Mutating a minibinder against a four helix bundle protein

The target is a four helix bundle protein from Cytophagales.

Target sequence: MAKVTKFEDLKCWQLARKLTCEIFRMSREGELAKDFDTKSQFKRAGLSIMNNIAEGFGRYSNKDFLKFLDYSVASCLEVKSMSYVLLDVEYFSRDRIENLQSQTEETKATILALIKYLRNK

Starting binder: SIEEELAAPLLVLFGSIGVAKRFSKEFSNAKTKEEAVEVFEEVVKEYEETGDGPLDDYLEDFKELFLKYAKRFQ

Folding the sequences together gives this model.
């Protein structure tokens, strides 16, 4: 039976990559581009989502994989949390922030689905 | 519930909340084994049209879950 042998094939990783790319695009725009500390944390949170998925996939056991997937979920929450400040300080329009939040929620939901799948296996 | 049991595997398979919800609802609405098989065939067709094949073991696990579900029509 063929198994998933590469983290690049995981849908949640693909979604996290796309989300991180959007975070990096946003970090080059307007007032956020000038807010060094905020954009650094924002980019780090995005990278943490995708990198924890990849690192957990490389572990030998499902228990270890699940632990890193939990870290990825926490980083999704961090991105969402920061998005409210970006809205409140008017770095981005409401539509742009709502699109980011929707993308983050779908990424998080797909990670949570993988967690549930691995626990039931 | 069948919707709860199938939603996570479908989301893993497709990476789309909309697709996962659609198929979960179609399964919960199936009233006969034949209707459930038709939904399963749609899942496979969608996977083949949108996937590049690397999740075949996840699809096989979904097939096993579907077979358990299909027994409920007896």
């Amino acid at each position: 039976m063929a198994k998933v042998t590469k983290f690049e094939d995981l849908k949640c990783w693909q979604l996290a990559r796309k989300l991180t790319c959007e975070i990096f695009r946003m970090s080059r725009e307007g007032e956020l581009a000038k807010d060094f500390d905020t954009k650094s944390q924002f980019k780090r949170a995005g990278l943490s989502i995708m990198n924890n998925i990849a690192e957990g996939f490389g572990r030998y056991s499902n228990k270890d994989f699940l632990k890193f997937l939990d870290y990825s979920v926490a980083s999704c929450l961090e991105v969402k949390s920061m998005s409210y400040v970006l809205l409140d300080v008017e770095y981005f329009s409401r539509d742009r922030i709502e699109n980011l939040q929707s993308q983050t929620e779908e990424t998080k939901a797909t990670i949570l689905a993988l967690i549930k799948y691995l626990r039931n296996k | 519930s069948i919707e709860e049991e199938l939603a996570a595997p479908l989301l893993v398979l497709f990476g789309s909340i909309g697709v996962a919800k659609r198929f979960s609802k179609e399964f919960s609405n199936a009233k006969t084994k034949e209707e459930a098989v038709e939904v399963f065939e749609e899942v496979v067709k969608e996977y083949e049209e949108t996937g590049d094949g690397p999740l075949d073991d996840y699809l096989e696990d979904f097939k096993e879950l579907f077979l358990k579900y299909a027994k409920r029509f007896q």

All structures and binding effects described here are computed predictions, and none is an experimental measurement.

The first candidate, I17W, is predicted to bind far worse than its parent, the starting design. Ile17, in the binder's second helix, lies against target Glu106 and Ala109 and makes a backbone hydrogen bond to Glu106. With tryptophan there, the binder cannot be placed reliably on the target, perhaps because the indole ring is too large for the site. Ile17 stays.

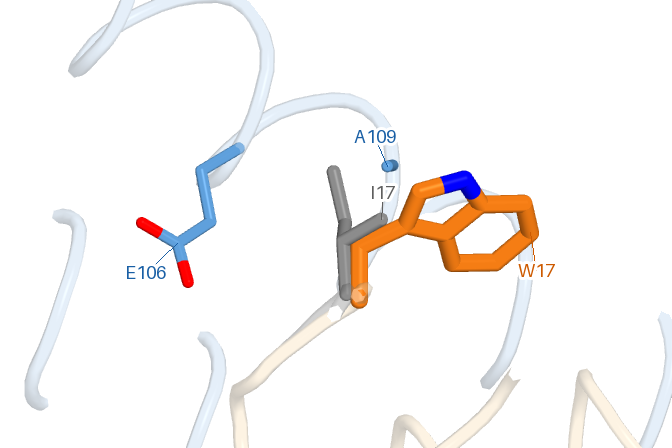
I17W beside target Glu106 and Ala109, with the old side chain gray, the new one orange and target residues blue. Only one of the repeated predictions is pictured each time, with dashes for its possible hydrogen bonds; the description keeps to bonds found in a majority of the models.

The predicted effect of A8L on binding is strongly unfavorable. Ala8, in the binder's first helix, rests against target Ala113 and Lys116, whereas the leucine variant has no dependable bound arrangement. A methyl group lets helices approach closely, and leucine probably holds them apart. The mutation is dropped.

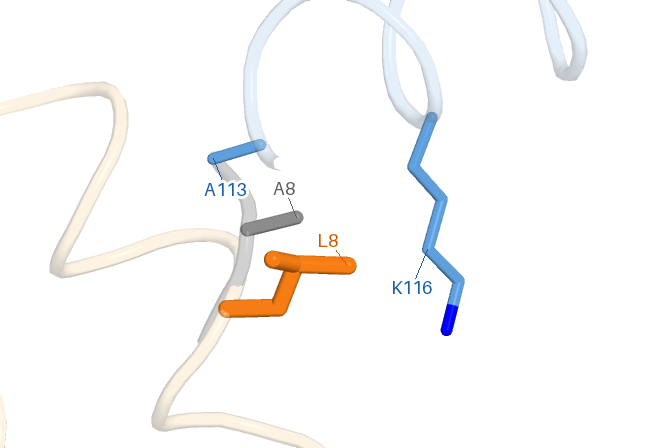
A8L with target Ala113 and Lys116.

If P9L is made, binding is expected to be far better. Pro9, in the binder's first helix, has no lasting contact with the target, but Leu9 meets target Tyr117. Nearby, binder Glu4 gains a salt bridge to target Lys116, and binder Glu5 reaches target Asn120. Leucine offers the aromatic ring a nonpolar partner, and removing proline may also make the helix more regular. This candidate becomes the parent.

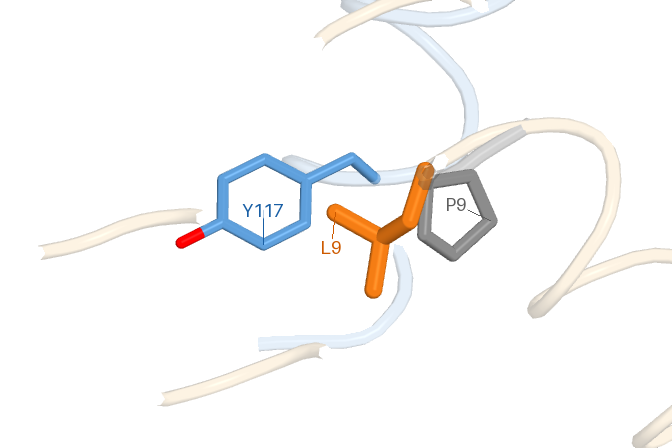
P9L with target Tyr117.

Of the parent and its V12A variant, the better predicted binder is the parent, by a wide margin. Val12, in the binder's first helix, covers target Ala113 and Leu114. With alanine, no convincing complex emerges, which suggests that this hydrophobic patch needs more than a methyl group to fill it.

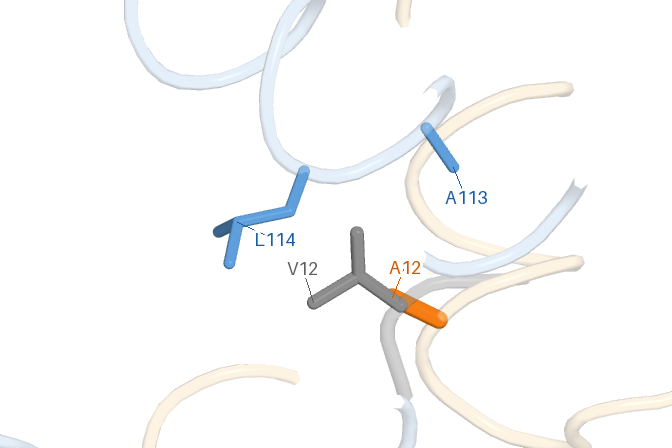
V12A with target Ala113 and Leu114.

Introduced into the parent, N29K produces essentially no change in modelled binding. Neither asparagine nor lysine at this position in the binder's second helix keeps any contact with the target, so the added charge presumably has no partner there. The parent is retained.

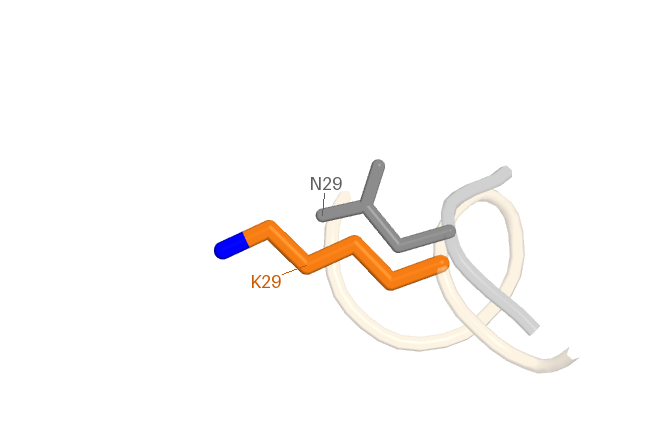
N29K, with no target residue near enough to draw.

For L55K, the computed result is much weaker binding. Leu55, in a binder loop, lies against target Lys11. Lys55 meets target Asp9 instead, and binder Pro54 loses its own contact with Asp9. Leucine may suit the hydrocarbon stem of the target's lysine, a fit that proximity to an opposite charge apparently cannot replace. Leu55 is kept.

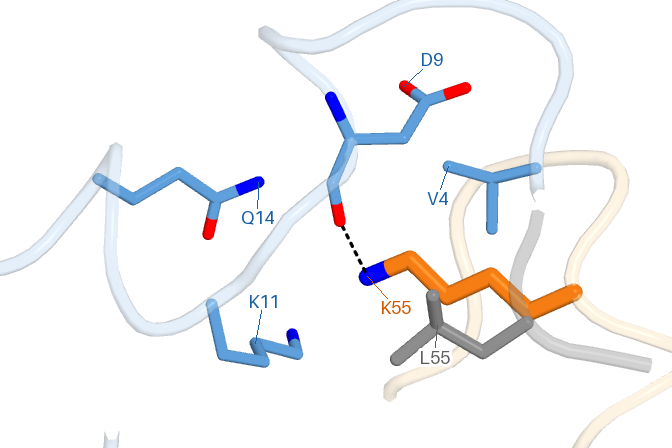
L55K with target Val4, Asp9, Lys11 and Gln14.

Compared with the parent, the E5L candidate is predicted to bind better. Glu5, in the binder's first helix, touches target Asn120, while Leu5 keeps that contact and adds target Lys116. Although lysine ends in a charge, its long stem is nonpolar, and leucine probably benefits by covering it. E5L joins P9L in the parent.

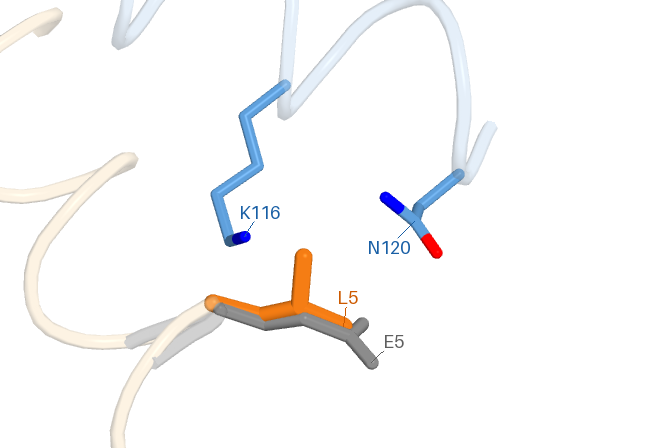
E5L with target Lys116 and Asn120.

L55P has an unfavorable effect on predicted binding. The binder loop gives up its contact with target Lys11, and Pro55 only grazes target Ala2 and Lys3. Binder Pro54 also parts from target Asp9, and binder Leu5 from target Lys116. Losses so far apart suggest that the whole binder shifts once the leucine is gone. The parent stands.

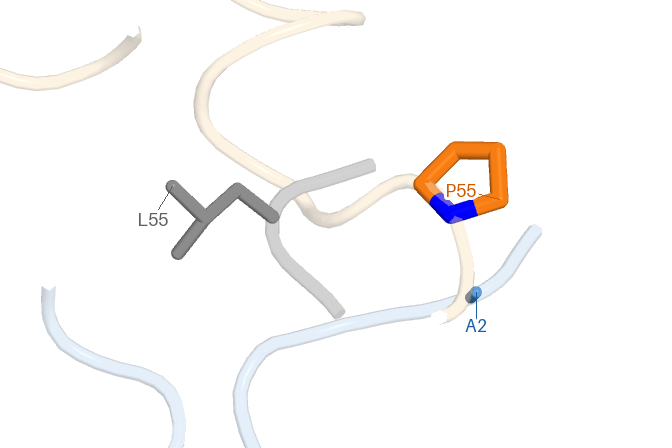
L55P near target Ala2, with the parent laid onto the new pose.

If V12A is made in the present parent, which carries Leu5, binding is again expected to be far poorer. Binder Ala12 merely brushes target Lys11 and Ala113, where valine sits against Ala113 and Leu114. A salt bridge appears between binder Asp61 and target Lys121, but it seems unable to offset the lost hydrophobic packing. The mutation is set aside.

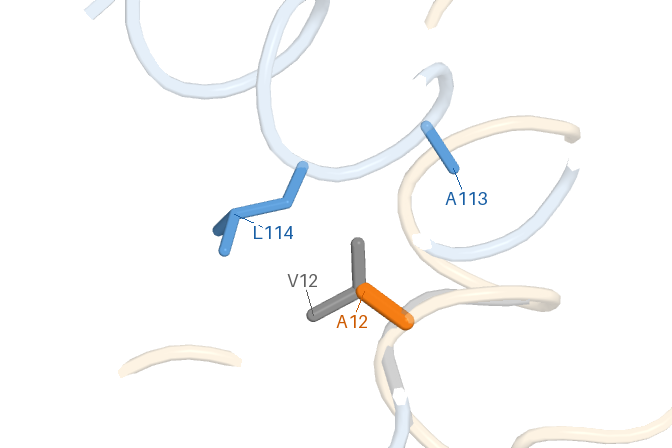
V12A in the Leu5 parent, with target Ala113 and Leu114.

Between the parent and the F40R variant, neither is clearly the better predicted binder. Position 40 belongs to the binder's third helix, and neither side chain engages the target in a sustained way, which may be why so large a chemical change matters so little. Phe40 remains.

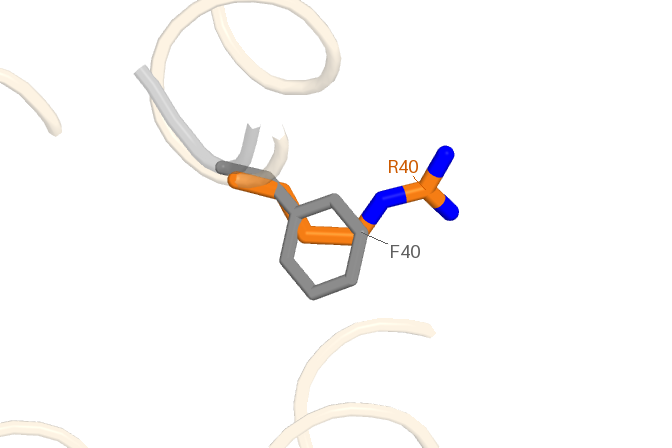
F40R, with no target residue close enough to show.

Placed in the parent, L55E produces a loss in modelled binding. Binder Glu55 finds no stable partner, even though the leucine it replaces touches the positively charged target Lys11. Binder Leu5 and Pro54 also lose target Lys116 and Asp9, respectively. Since both charges fare worse than leucine, nonpolar fit seems to matter more here than charge pairing. The parent is unchanged.

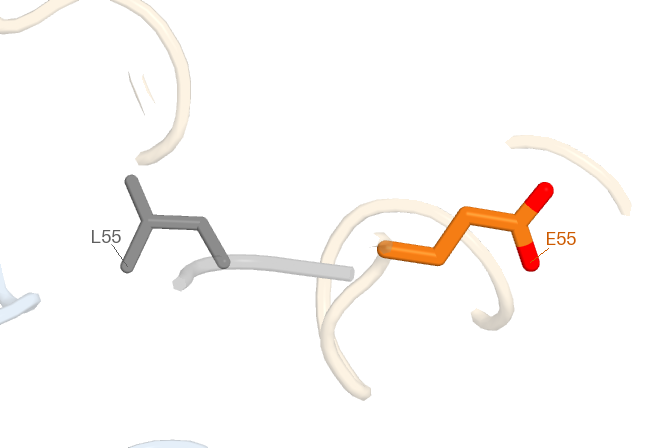
L55E, with the parent laid onto the new pose and no target residue near enough to draw.

Much weaker binding is computed for L11K. Leu11, in the binder's first helix, nestles against target Ala109, Thr110 and Ala113, and the lysine variant yields no trustworthy placement. These small, uncharged residues offer nothing to neutralize an ammonium group, so burying one is probably costly. Leu11 stays.

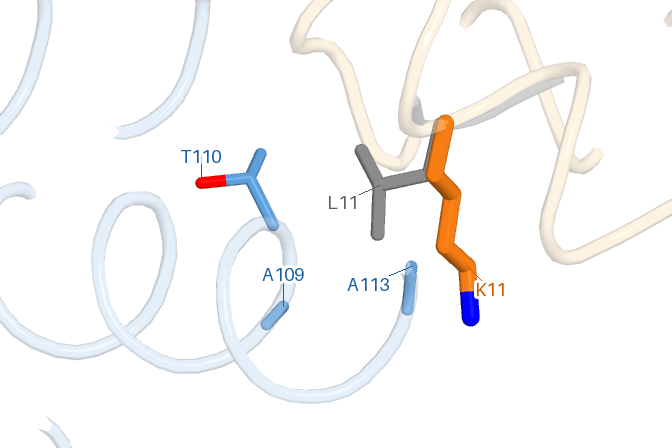
L11K with target Ala109, Thr110 and Ala113.

Set against the parent, D61F is predicted to bind worse. Asp61, in the binder's fourth helix, touches target Tyr117 and forms a hydrogen bond with it. Phe61 spreads across target Tyr117, Asn120 and Lys121 but cannot make that bond, and the salt bridge from binder Glu4 to target Lys116 disappears too. The polar interactions appear to be worth more than the added surface, and Asp61 is kept.

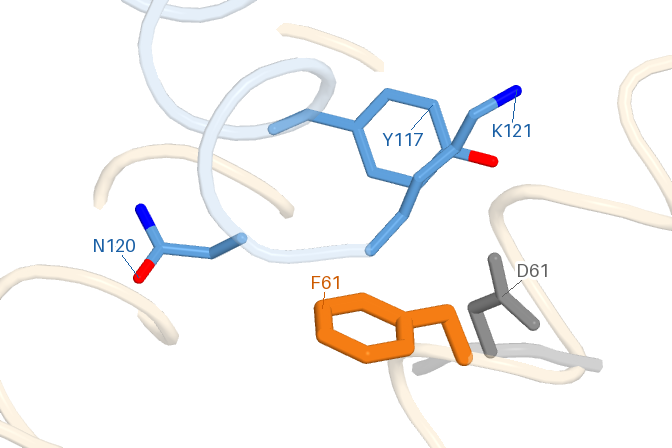
D61F with target Tyr117, Asn120 and Lys121.

The predicted effect of A8M/L11F is strongly unfavorable. In the parent, these two residues of the first helix together cover target Ala109, Thr110, Ala113 and Lys116. With both enlarged, no reliable binding mode is found. Crowding is plausible and would agree with A8L, but the loss cannot be assigned to either mutation alone. Neither is carried forward.

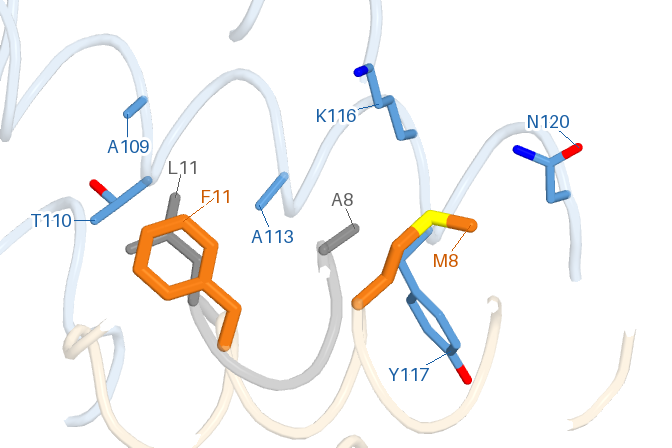
A8M/L11F with target Ala109, Thr110, Ala113, Lys116, Tyr117 and Asn120.

If G15R is made, binding is expected to be far poorer. Gly15, in the loop after the binder's first helix, skims target Lys11, Leu15, Glu106 and Thr110. Arginine leaves the binder without a well-defined position on the target. There may be no room for a long side chain, or the turn may need backbone angles that favor glycine. The parent keeps Gly15.

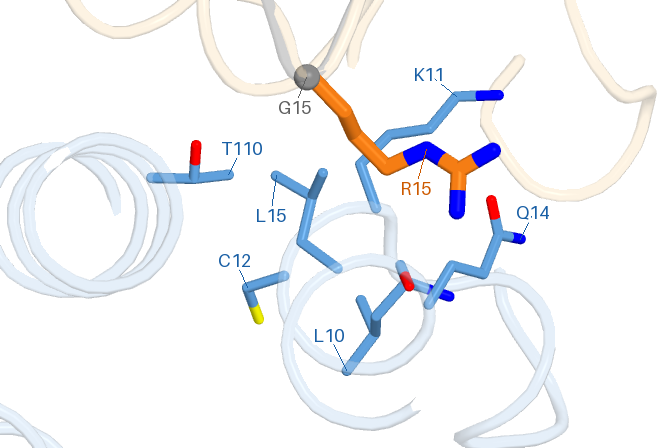
G15R laid onto the parent's pose, with target Leu10, Lys11, Cys12, Gln14, Leu15 and Thr110.

Of the parent and the D57A variant, the parent is the better predicted binder. Asp57, in the binder's fourth helix, lies against target Lys3, and so does Ala57, so the contacts do not explain the difference. Loss of a general attraction between the acid and the lysine is one possibility.

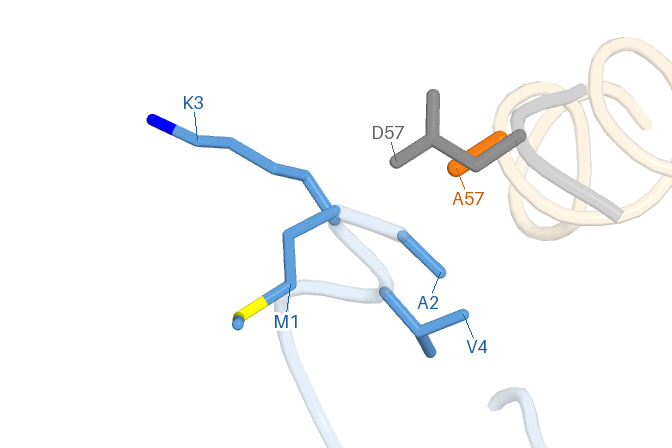
D57A with target Met1, Ala2, Lys3 and Val4.

Introduced together, V12M/P54A produce a gain in modelled binding. Binder Met12 retains valine's contacts with target Ala113 and Leu114 and extends to Tyr117. In the binder loop, Ala54 touches target Asp9 just as proline does, while binder Glu4 now also lies against target Lys116. The longer, flexible methionine may fill the hydrophobic patch more completely, but neither mutation is tested alone, so the credit belongs to the pair. Both enter the parent.

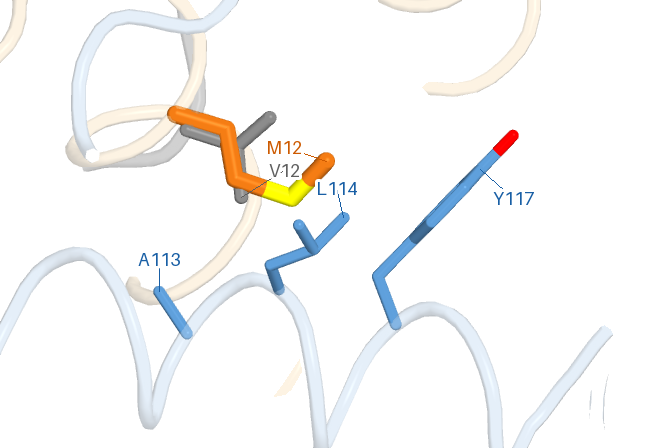
V12M with target Ala113, Leu114 and Tyr117.

For L55Y, the computed binding is much weaker. Where binder Leu55 touches only target Lys11, tyrosine reaches Val4, Asp9 and Lys11 and forms a hydrogen bond to the Asp9 backbone. Binder Asp61 also gains a salt bridge to target Lys121, but binder Tyr58 loses target Leu10. The ring may win its contacts at the expense of its neighbor's fit, again suggesting that leucine has the size and shape for this site. The mutation is rejected.

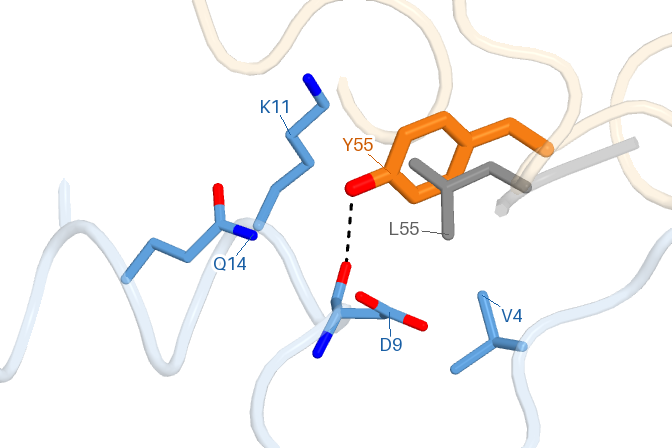
L55Y with target Val4, Asp9, Lys11 and Gln14.

The A54T/L55Y candidate is predicted to bind worse than the parent. Binder Thr54 keeps alanine's contact with target Asp9. Binder Tyr55 again meets target Val4, Asp9 and Lys11 with the same hydrogen bond, and binder Tyr58 again loses target Leu10. The penalty is smaller than for L55Y alone, so threonine may soften it, although the contacts do not show how. Neither mutation is kept.

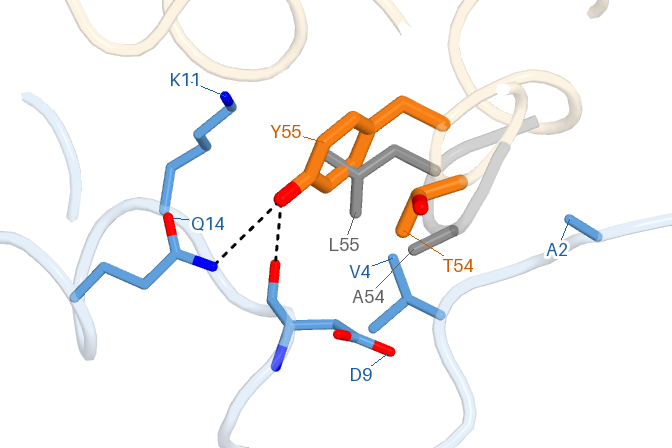
A54T/L55Y with target Ala2, Val4, Asp9, Lys11 and Gln14.

The best design overall carries E5L/P9L/V12M/P54A. It is predicted to bind far better than the starting design, and its interface is modelled with confidence.

Final binder: SIEELLAALLLMLFGSIGVAKRFSKEFSNAKTKEEAVEVFEEVVKEYEETGDGALDDYLEDFKELFLKYAKRFQ

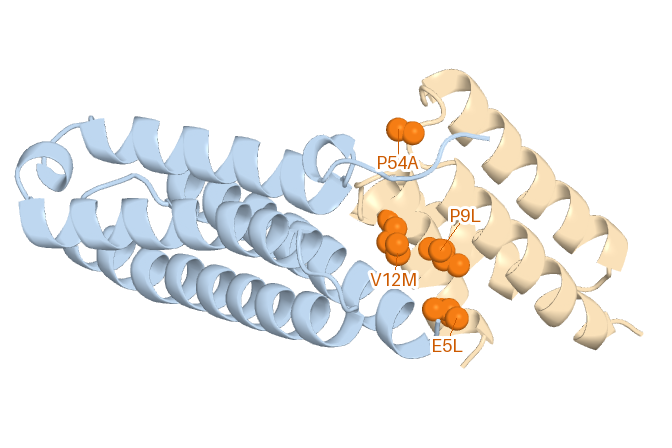
The final complex, with the target pale blue, the binder pale orange and the side chains that differ from the start as orange spheres.

For this target, the predictions favor a binder whose first helix lays a closely fitted nonpolar face along the target helix from Ala109 to Asn120. On the binder, that means leucine at position 5 for target Lys116 and Asn120, at position 9 for target Tyr117, and at position 11 for target Ala109, Thr110 and Ala113. Binder position 12 needs a hydrophobic side chain larger than alanine, with methionine favored in combination with Ala54. Binder Ala8 and Gly15 are best left small, and Ile17 is preferred to a bulky tryptophan.

Around this core, the favored design keeps three acidic binder residues: Glu4 for a salt bridge to target Lys116, Asp57 beside target Lys3, and Asp61 for a hydrogen bond to target Tyr117. Near the target's amino terminus, binder Tyr58 rests on target Val4 and Leu10, and binder Leu55 against target Lys11 outperforms lysine, glutamate, proline and tyrosine. The predictions argue against proline at binder position 9, charge at positions 11 and 55, and extra bulk where the two proteins already sit close. They also disfavor the aromatic replacements tried at binder positions 55 and 61, which touch more of the target yet are computed to bind it less well.